The target is a phage tail protein, or possibly one domain of it, and its partner here is a helical minibinder of 85 residues.

Target sequence: MASQNPIKSKFVKSQGTRLNVSTTATQDPGDADLEFADLSVTIKQPQFQGGQSDEIETTTLASDAKEFTTGLADNGTFSMSGNWKADDTAQTVLRKARDDGLARAFHVTFKDSTTTEFLGLVTQFTWDAAPNSTVNGTFNVRITGAVKFGVPTGGA

Starting binder: SLEERVEIMKRLMRRLLELLEENGDDDFLVGFFADQVIRWFERNPDKVTEEKLKRIIKKRQPALEKKAKKYKDDPEFQELFKEIQ

A model of the two together, with the target as the first chain:
Amino acid sequence: MASQNPIKSKFVKSQGTRLNVSTTATQDPGDADLEFADLSVTIKQPQFQGGQSDEIETTTLASDAKEFTTGLADNGTFSMSGNWKADDTAQTVLRKARDDGLARAFHVTFKDSTTTEFLGLVTQFTWDAAPNSTVNGTFNVRITGAVKFGVPTGGA
Amino acid sequence: SLEERVEIMKRLMRRLLELLEENGDDDFLVGFFADQVIRWFERNPDKVTEEKLKRIIKKRQPALEKKAKKYKDDPEFQELFKEIQ
């Protein structure tokens, strides 16, 4: 008997993840009149490392245990690796973003239509060429401002 | 009114997303901007102006016209597309 249905794990597959970067600088990552370029055709592995808050110890002589409050938030980083393609529109956007130092909007959309969106400063790009392989590229992004996590808008 | 036009735009974007899925249309960037428009209006009601709505419509108009031709037989999309003009 399928006795008690076990608690099923919840997941989303990485296949079908879409990745977009705004073609122009912005201060609003969700701005409805931004244009985006599609990074999904070259990037193999996006990696989001969300931020953490500093801890400020407030322990006093009267405390029975260490006491803390939170300080400044660190908004984290976003890195991408994949096929280096110098004439790709989205990769050209990333290189221009590193050169001008101005934030772009980044949108990650998973197969279940959930999203992660934020402003990012492109801080580094590199490539390497190895025998019997495509040229690999890496782009590093520093997140600035809040990260917004979205749910699907379709379906009434 | 501005609020009425915003609702029409949101309904248009939602119907567009449904049509893309129903027809297997893999025009990913169109689906992306439709979702973005809906989310922006929902998250930013205090920033909505007639000027902002006009800019969004103008920027998206070429793609919307293309899809209006493709989905000519969908009466809901056609009516919403006409109303937002």
């Amino acid at each position: 008997m399928a006795s008690q249905n076990p608690i099923k794990s919840k997941f989303v597959k990485s296949q079908g993840t879409r990745l977009n970067v705004s073609t122009t600088a912005t201060q609003d990552p969700g701005d409805a009149d931004l244009e985006f370029a599609d990074l999904s055709v070259t990037i193999k592995q996006p990696q989001f490392q969300g931020g953490q808050s500093d801890e400020i110890e407030t322990t006093t002589l009267a405390s029975d245990a260490k006491e803390f409050t939170t300080g400044l938030a660190d908004n984290g980083t976003f890195s991408m690796s994949g096929n280096w393609k110098a004439d790709d529109t989205a990769q050209t956007v990333l290189r221009k973003a590193r050169d001008d130092g101005l934030a772009r909007a980044f949108h990650v959309t998973f197969k279940d239509s959930t999203t992660t969106e934020f402003l990012g400063l492109v801080t580094q790009f590199t490539w390497d060429a190895a025998p019997n392989s495509t040229v690999n590229g890496t782009f590093n992004v520093r997140i600035t401002g809040a990260v917004k996590f979205g749910v699907p808008t379709g379906g009434a | 009114s501005l609020e009425e036009r915003v609702e029409i735009m949101k309904r248009l974007m939602r119907r567009l997303l449904e049509l893309l899925e129903e027809n297997g249309d893999d025009d990913f960037l169109v689906g992306f901007f439709a979702d973005q428009v809906i989310r922006w209006f929902e998250r930013n009601p205090d920033k909505v102006t007639e000027e902002k709505l006009k800019r969004i419509i103008k920027k998206r108009q070429p793609a919307l016209e293309k899809k209006a031709k493709k989905y000519k037989d969908d009466p809901e999309f056609q009516e919403l597309f006409k109303e937002i003009q």

The site combines strand residues of the target, including Arg18, Asn20, Phe36, His107 and Glu117, with an acidic loop from Asp28 to Glu35 and a second loop around Thr153. The binder initially meets them with its second and third helices. All structures and binding effects below are computed, and no binder has been made or tested.

Each mutant carries one edit to the working design, the best sequence at that point, and is compared with it.

## Mutant 1: K59D

Binder Lys59, in helix 3, lies against the target's Asp33 and Glu35. What happens when its charge is reversed?

Result: Predicted binding is sharply reduced, and the calculation cannot place the binder with confidence. Aspartate would bring a negative charge up to two acidic side chains, so repulsion is the likely cause. Lys59 stays.

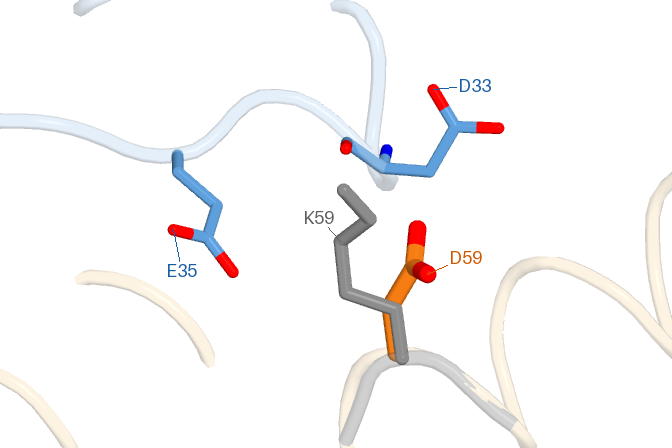
K59D is overlaid on the earlier design's pose near target Asp33 and Glu35, with the old side chain gray, the new one orange and target residues blue. The close-ups each come from a single predicted structure, whose polar contacts are dashed; the text counts only contacts that most of the models share.

## Mutant 2: L17K

Leu17, in the binder's first helix, only grazes target Thr153. How does a lysine fare here?

Result: The modelled interface improves, and L17K enters the working design. Lys17 hydrogen bonds to Thr153, which leucine's side chain cannot do. Elsewhere, binder Phe32 gains contact with target Asn20, and binder Arg39 bonds to the backbone of target Ser113. A long, polar side chain seems to suit this edge of the site.

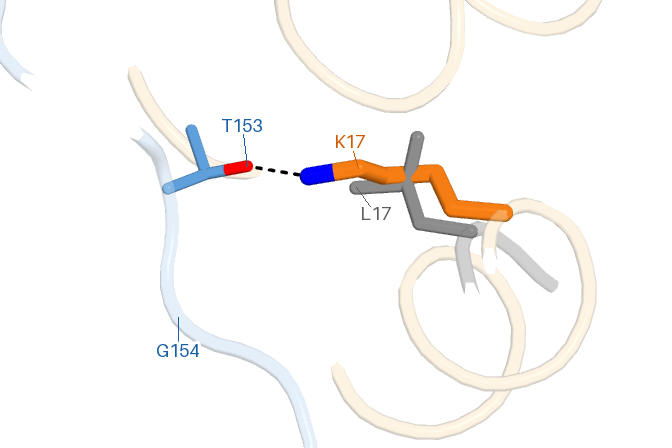
L17K is shown with target Thr153 and Gly154.

## Mutant 3: F32I

The ring of binder Phe32, in helix 2, rests against the target's Asn20, Phe36 and His107. What does a branched aliphatic side chain do in its place?

Result: The calculation disfavors the edit, so Phe32 is kept. Of the three partners, Ile32 reaches only Asn20. Isoleucine is hydrophobic too, but probably lacks the reach and flat face to meet the two target rings.

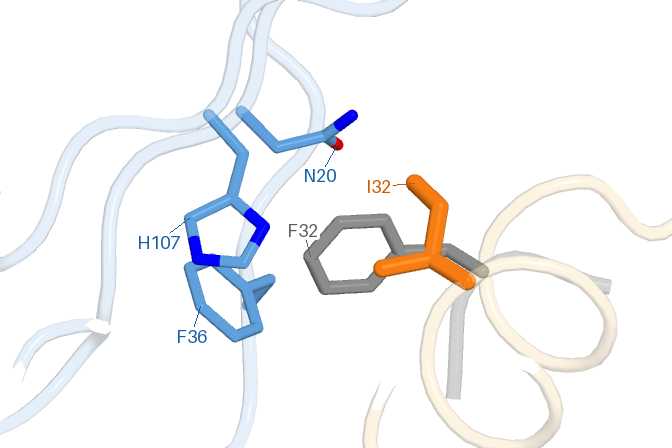
F32I is shown beside target Asn20, Phe36 and His107.

## Mutant 4: W40N

Binder Trp40, in helix 2, hydrogen bonds to target Asp28 and covers Gly30, Asp31 and Ala32 in the same loop. What is the effect of a small amide here?

Result: The predicted effect is strongly negative, with no reliable bound arrangement. Asparagine can donate a hydrogen bond, but it offers far less surface than an indole, and that broad cover over the loop is probably what matters. Trp40 remains.

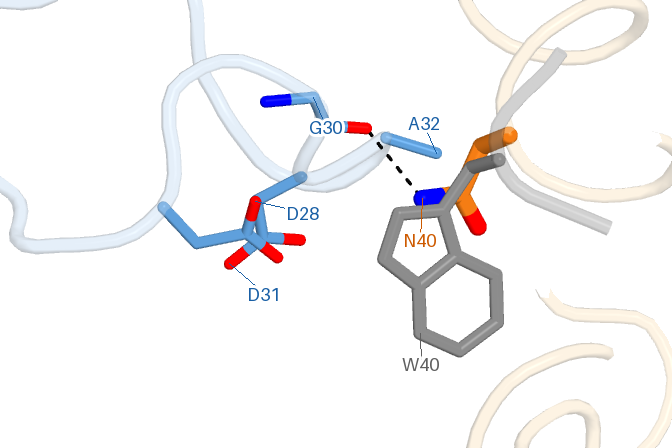
W40N appears with target Asp28, Gly30, Asp31 and Ala32.

## Mutant 5: R60L

From helix 3, binder Arg60 hydrogen bonds to the backbone of target Ala32 and Leu34. How does the complex respond to leucine?

Result: This mutant is far inferior by the score, and its position on the target is uncertain. Arginine can donate hydrogen bonds to several backbone carbonyls at once, whereas leucine's side chain donates none. Losing that hold on the loop likely explains the drop, and Arg60 is retained.

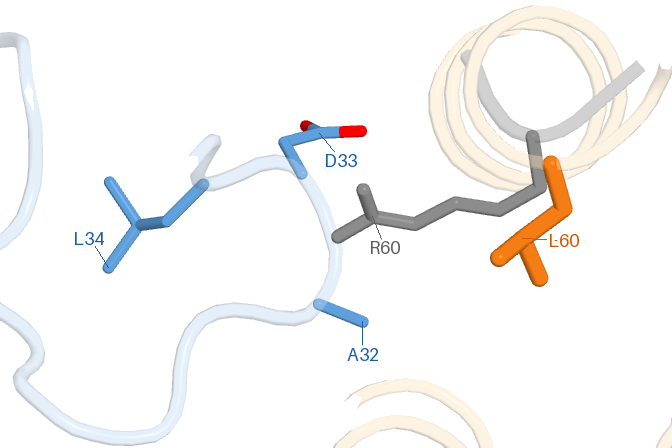
R60L is drawn next to target Ala32, Asp33 and Leu34.

## Mutant 6: D35Y

Binder Asp35, in helix 2, forms a hydrogen bond with target Thr153. What does a large aromatic side chain change?

Result: The modelled interface deteriorates, and Asp35 stays. Tyr35 merely brushes target Thr115, and the bond to Thr153 is gone. Binder Lys17 also loses its bond to Thr153, while binder Phe32 and Gln36 each give up a contact. The bulky ring may disturb a polar cluster that the short aspartate fits.

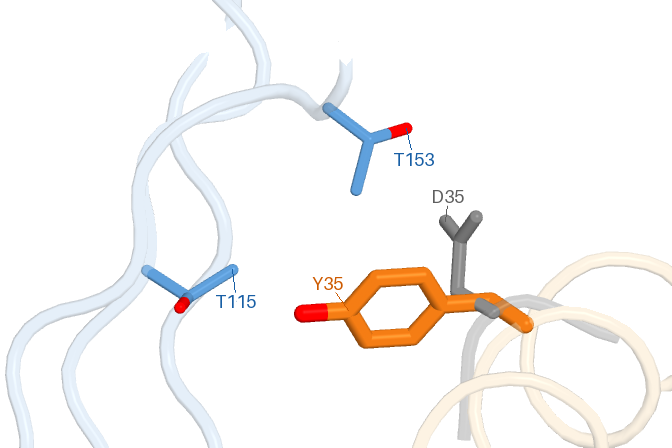
D35Y is shown with target Thr115 and Thr153.

## Mutant 7: I56H

Ile56, in the binder's third helix, sits against target Ala32. What happens with histidine there?

Result: Predicted binding falls steeply, and no dependable docking emerges. Alanine's methyl group is a natural partner for an aliphatic side chain, and a polar, flat ring probably fits this small hydrophobic spot poorly. The working design keeps Ile56.

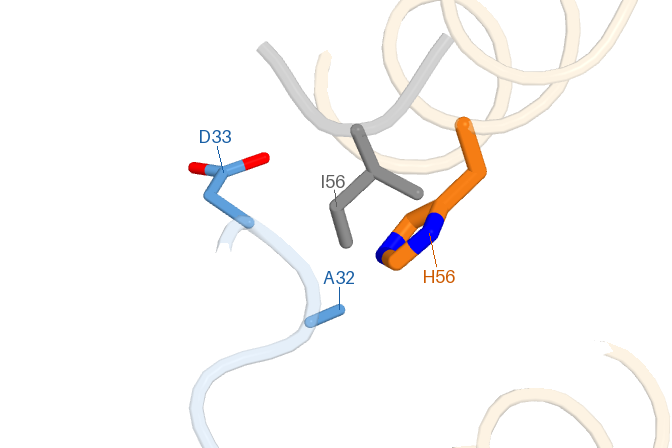
I56H is pictured near target Ala32 and Asp33.

## Mutant 8: R14L

Binder Arg14, in helix 1, has no consistent partner on the target. What does leucine do at this position?

Result: Predicted binding is essentially unchanged, and the edit is not carried forward. Leu14 touches Ala156, the target's last residue, while binder Arg39 loses its bond to the backbone of target Ser113. The two changes may cancel, or contact with a chain end may be worth little.

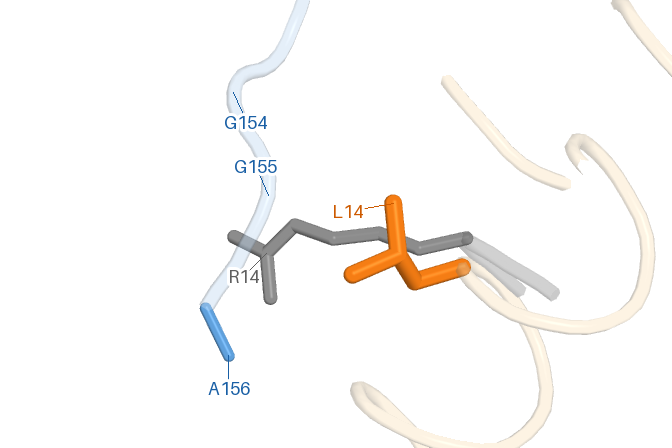
R14L is shown with target Gly154, Gly155 and Ala156.

## Mutant 9: F32E

Binder Phe32 touches the target's Asn20, Phe36 and His107. How does an acidic side chain compare with the ring?

Result: Glutamate is inferior by the score, so phenylalanine stays. Glu32 touches and hydrogen bonds to His107 but leaves Asn20 and Phe36, and binder Lys17 and Asp35 both lose their bonds to target Thr153. Isoleucine and glutamate each keep only part of the patch, which suggests that spanning all of it is the ring's contribution.

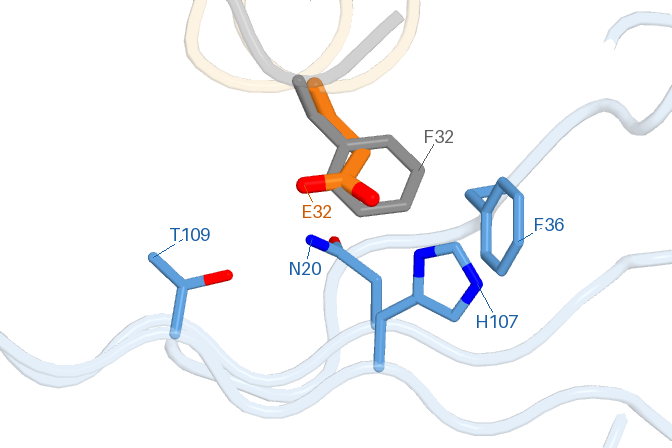
F32E appears among target Asn20, Phe36, His107 and Thr109.

## Mutant 10: Q36T

In the working design, Gln36 of helix 2 lies against target Gly30 and hydrogen bonds to the backbone of target Pro29 and Asp31. What follows from shortening it to threonine?

Result: The calculation has no clear preference, and Gln36 is left in place. Thr36 makes only glancing contact with the target's Gly30, Asp31, Ala32 and His107. Since the backbone bonds vanish at little apparent cost, they probably contribute little.

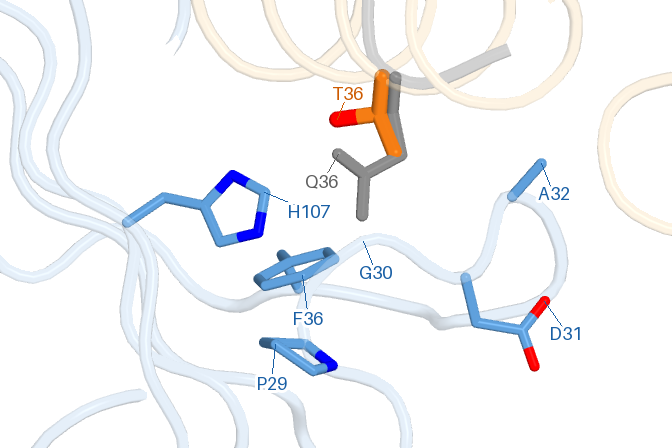
Q36T is shown with target Pro29, Gly30, Asp31, Ala32, Phe36 and His107.

## Mutant 11: R43W

Binder Arg43, in helix 2, forms a salt bridge with target Glu117. How does tryptophan perform instead?

Result: The predicted effect is negative, and Arg43 is kept. Trp43 leans on the target's Lys148 and Gly150, while binder Arg39 takes up a salt bridge with Glu117. Binder Phe32 and Gln36 each lose a contact. The new packing apparently does not make up for the original charge pair and the shifts around it.

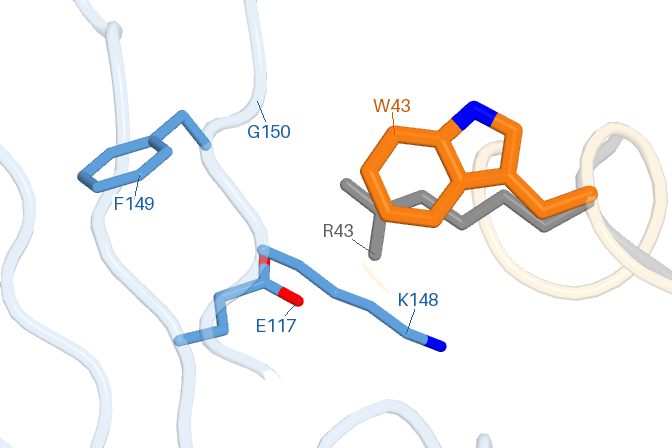
R43W is drawn with target Glu117, Lys148, Phe149 and Gly150.

## Mutant 12: F28H

Phe28, in the binder's second helix, lies against target Arg18. What difference does a smaller, polar ring make?

Result: The calculation favors it, and F28H joins L17K in the working design. His28 rests against Arg18 just as phenylalanine does, so the contacts do not explain the gain. One possibility is that histidine better suits the charged surroundings.

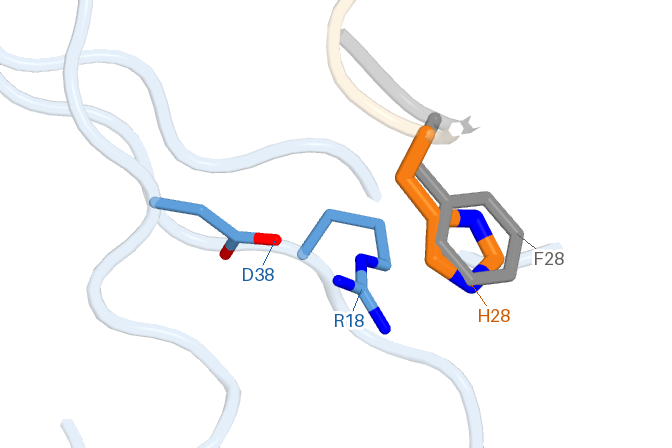
F28H is shown beside target Arg18 and Asp38.

## Mutant 13: L29F

Binder Leu29, in helix 2, contacts the target's Phe36 and Asp38. What happens when it becomes phenylalanine?

Result: Predicted binding is reduced, and Leu29 stays. Phe29 meets target Ala37 and Asp38 but no longer Phe36. Binder Trp40 picks up a bond to target Asp28, while binder Gln36 lets go of target Pro29 and Gly30. The larger ring may change how the helix sits.

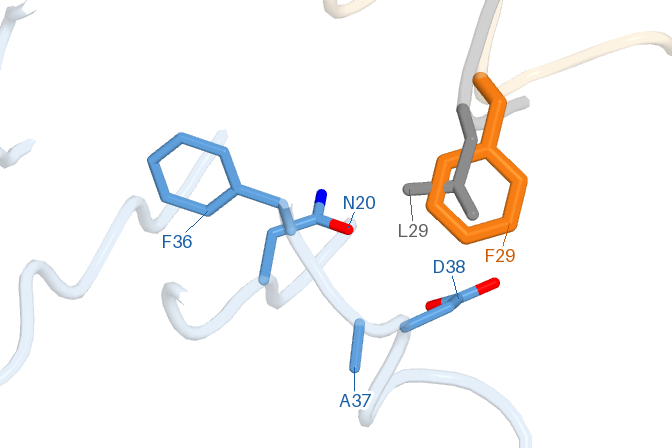
L29F appears with target Asn20, Phe36, Ala37 and Asp38.

## Mutant 14: F33H

Phe33, also in the binder's second helix, makes no lasting contact with the target. How does histidine fare here?

Result: Predicted binding is improved, so F33H is carried forward. His33 lies against target Phe36 and hydrogen bonds to its backbone, a bond that a phenyl ring cannot make and the likely source of the gain. Binder Arg43 also comes to touch target Lys148, although binder Gln36 and Ile38 lose contacts.

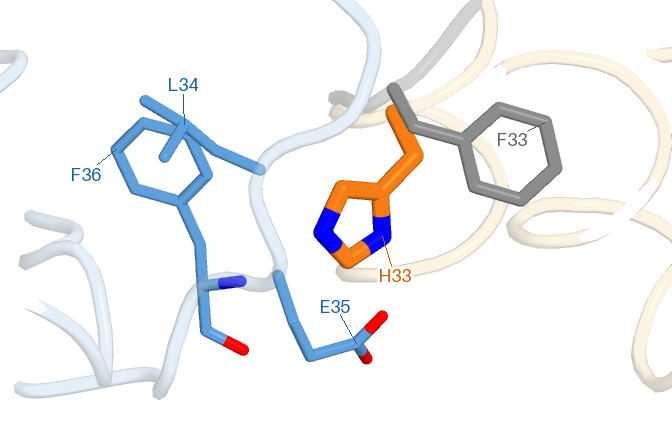
F33H is shown next to target Leu34, Glu35 and Phe36.

## Mutant 15: E42L

Binder Glu42, in helix 2, only skims target Thr153. What does trading its charge for leucine do?

Result: The modelled interface is about as good as before, and Glu42 remains. Leu42 makes only faint contact with target Ala156. Neither side chain engages the target much, which probably explains the indifference.

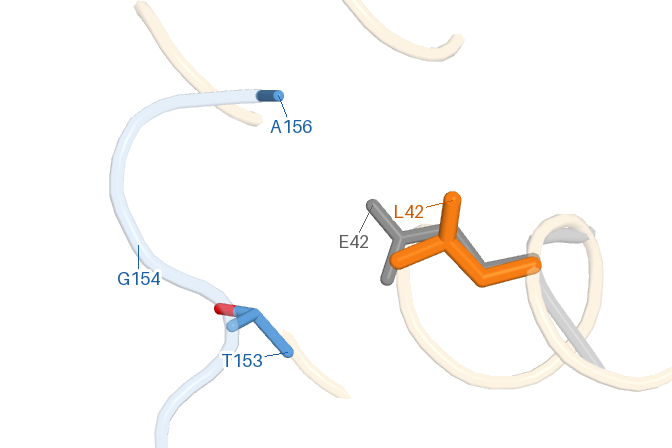
E42L is pictured with target Thr153, Gly154 and Ala156.

## Mutant 16: L29F with His33

With His33 in the binder, Leu29 touches the target's Phe36, Ala37 and Asp38. How does L29F behave in this setting?

Result: It is strongly disfavored by the calculation and is dropped. Phe29 keeps all three partners, but binder His33 loses both its packing and its backbone bond with target Phe36. Positions 29 and 33 are one helical turn apart, so the ring may crowd out the histidine. That could be why the edit costs more than it does in mutant 13.

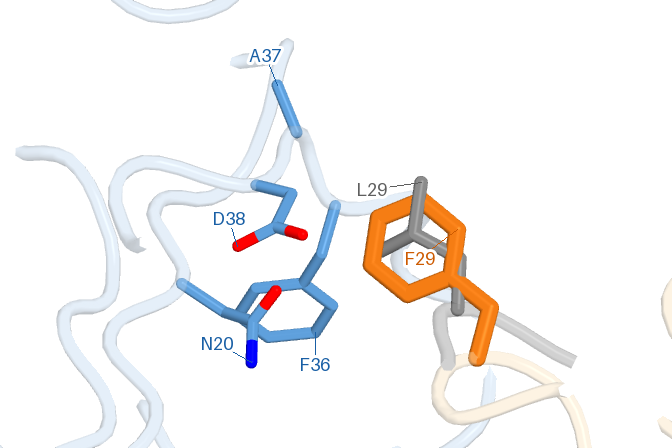
L29F is shown in the His33 design with target Asn20, Phe36, Ala37 and Asp38.

## Mutant 17: L29Y

Binder Leu29 still rests on the target's Phe36, Ala37 and Asp38. What about tyrosine, a ring with a hydroxyl group?

Result: The modelled interface deteriorates, and leucine is retained. Tyr29 touches and hydrogen bonds to target Glu35 but abandons all three of leucine's partners. Binder Gln36 regains contacts with the acidic loop, while binder Arg43 leaves target Lys148. Together with both L29F mutants, this suggests that a large ring fits here less well than leucine.

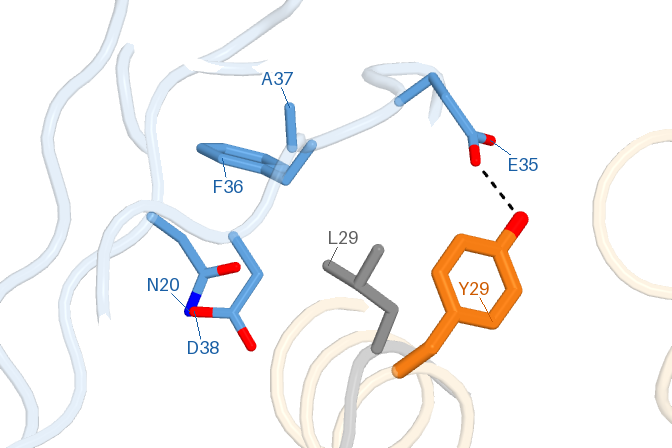
L29Y is drawn with target Asn20, Glu35, Phe36, Ala37 and Asp38.

## What this target wants

The best design carries L17K, F28H and F33H. It is far superior to the starting binder by the score, and its interface is predicted with confidence.

Final binder: SLEERVEIMKRLMRRLKELLEENGDDDHLVGFHADQVIRWFERNPDKVTEEKLKRIIKKRQPALEKKAKKYKDDPEFQELFKEIQ

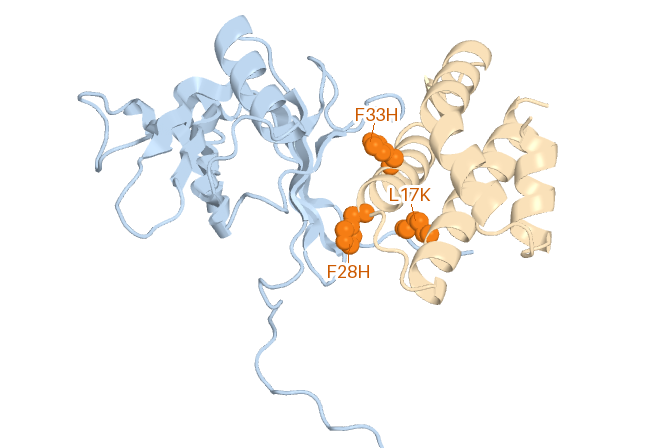
The final complex shows the target in pale blue and the binder in pale orange, with the side chains that differ from the start as orange spheres.

The predictions favor a close hold on the target's acidic loop. On the binder, that means a broad ring at Trp40, an aliphatic side chain at Ile56, a positive charge at Lys59 and a long hydrogen bond donor at Arg60. Binder Lys52 and Arg55 also form salt bridges with this loop, though neither is varied here.

On the target's strands, the calculation prefers binder Phe32 spanning Asn20, Phe36 and His107, with binder Leu29 alongside and binder Arg43 paired with Glu117. It also favors polar side chains at the three edited positions: His28 against target Arg18, His33 bonding to the backbone of target Phe36, and Lys17 joining binder Asp35 at target Thr153. Binder positions 14, 36 and 42 each tolerate the one substitution tried.

By these predictions, the things to avoid in the binder are an acid at 59, a small side chain at 40, a polar ring at 56, loss of the donor at 60, loss of the ring at 32, and bulky aromatics at 29, 35 or 43.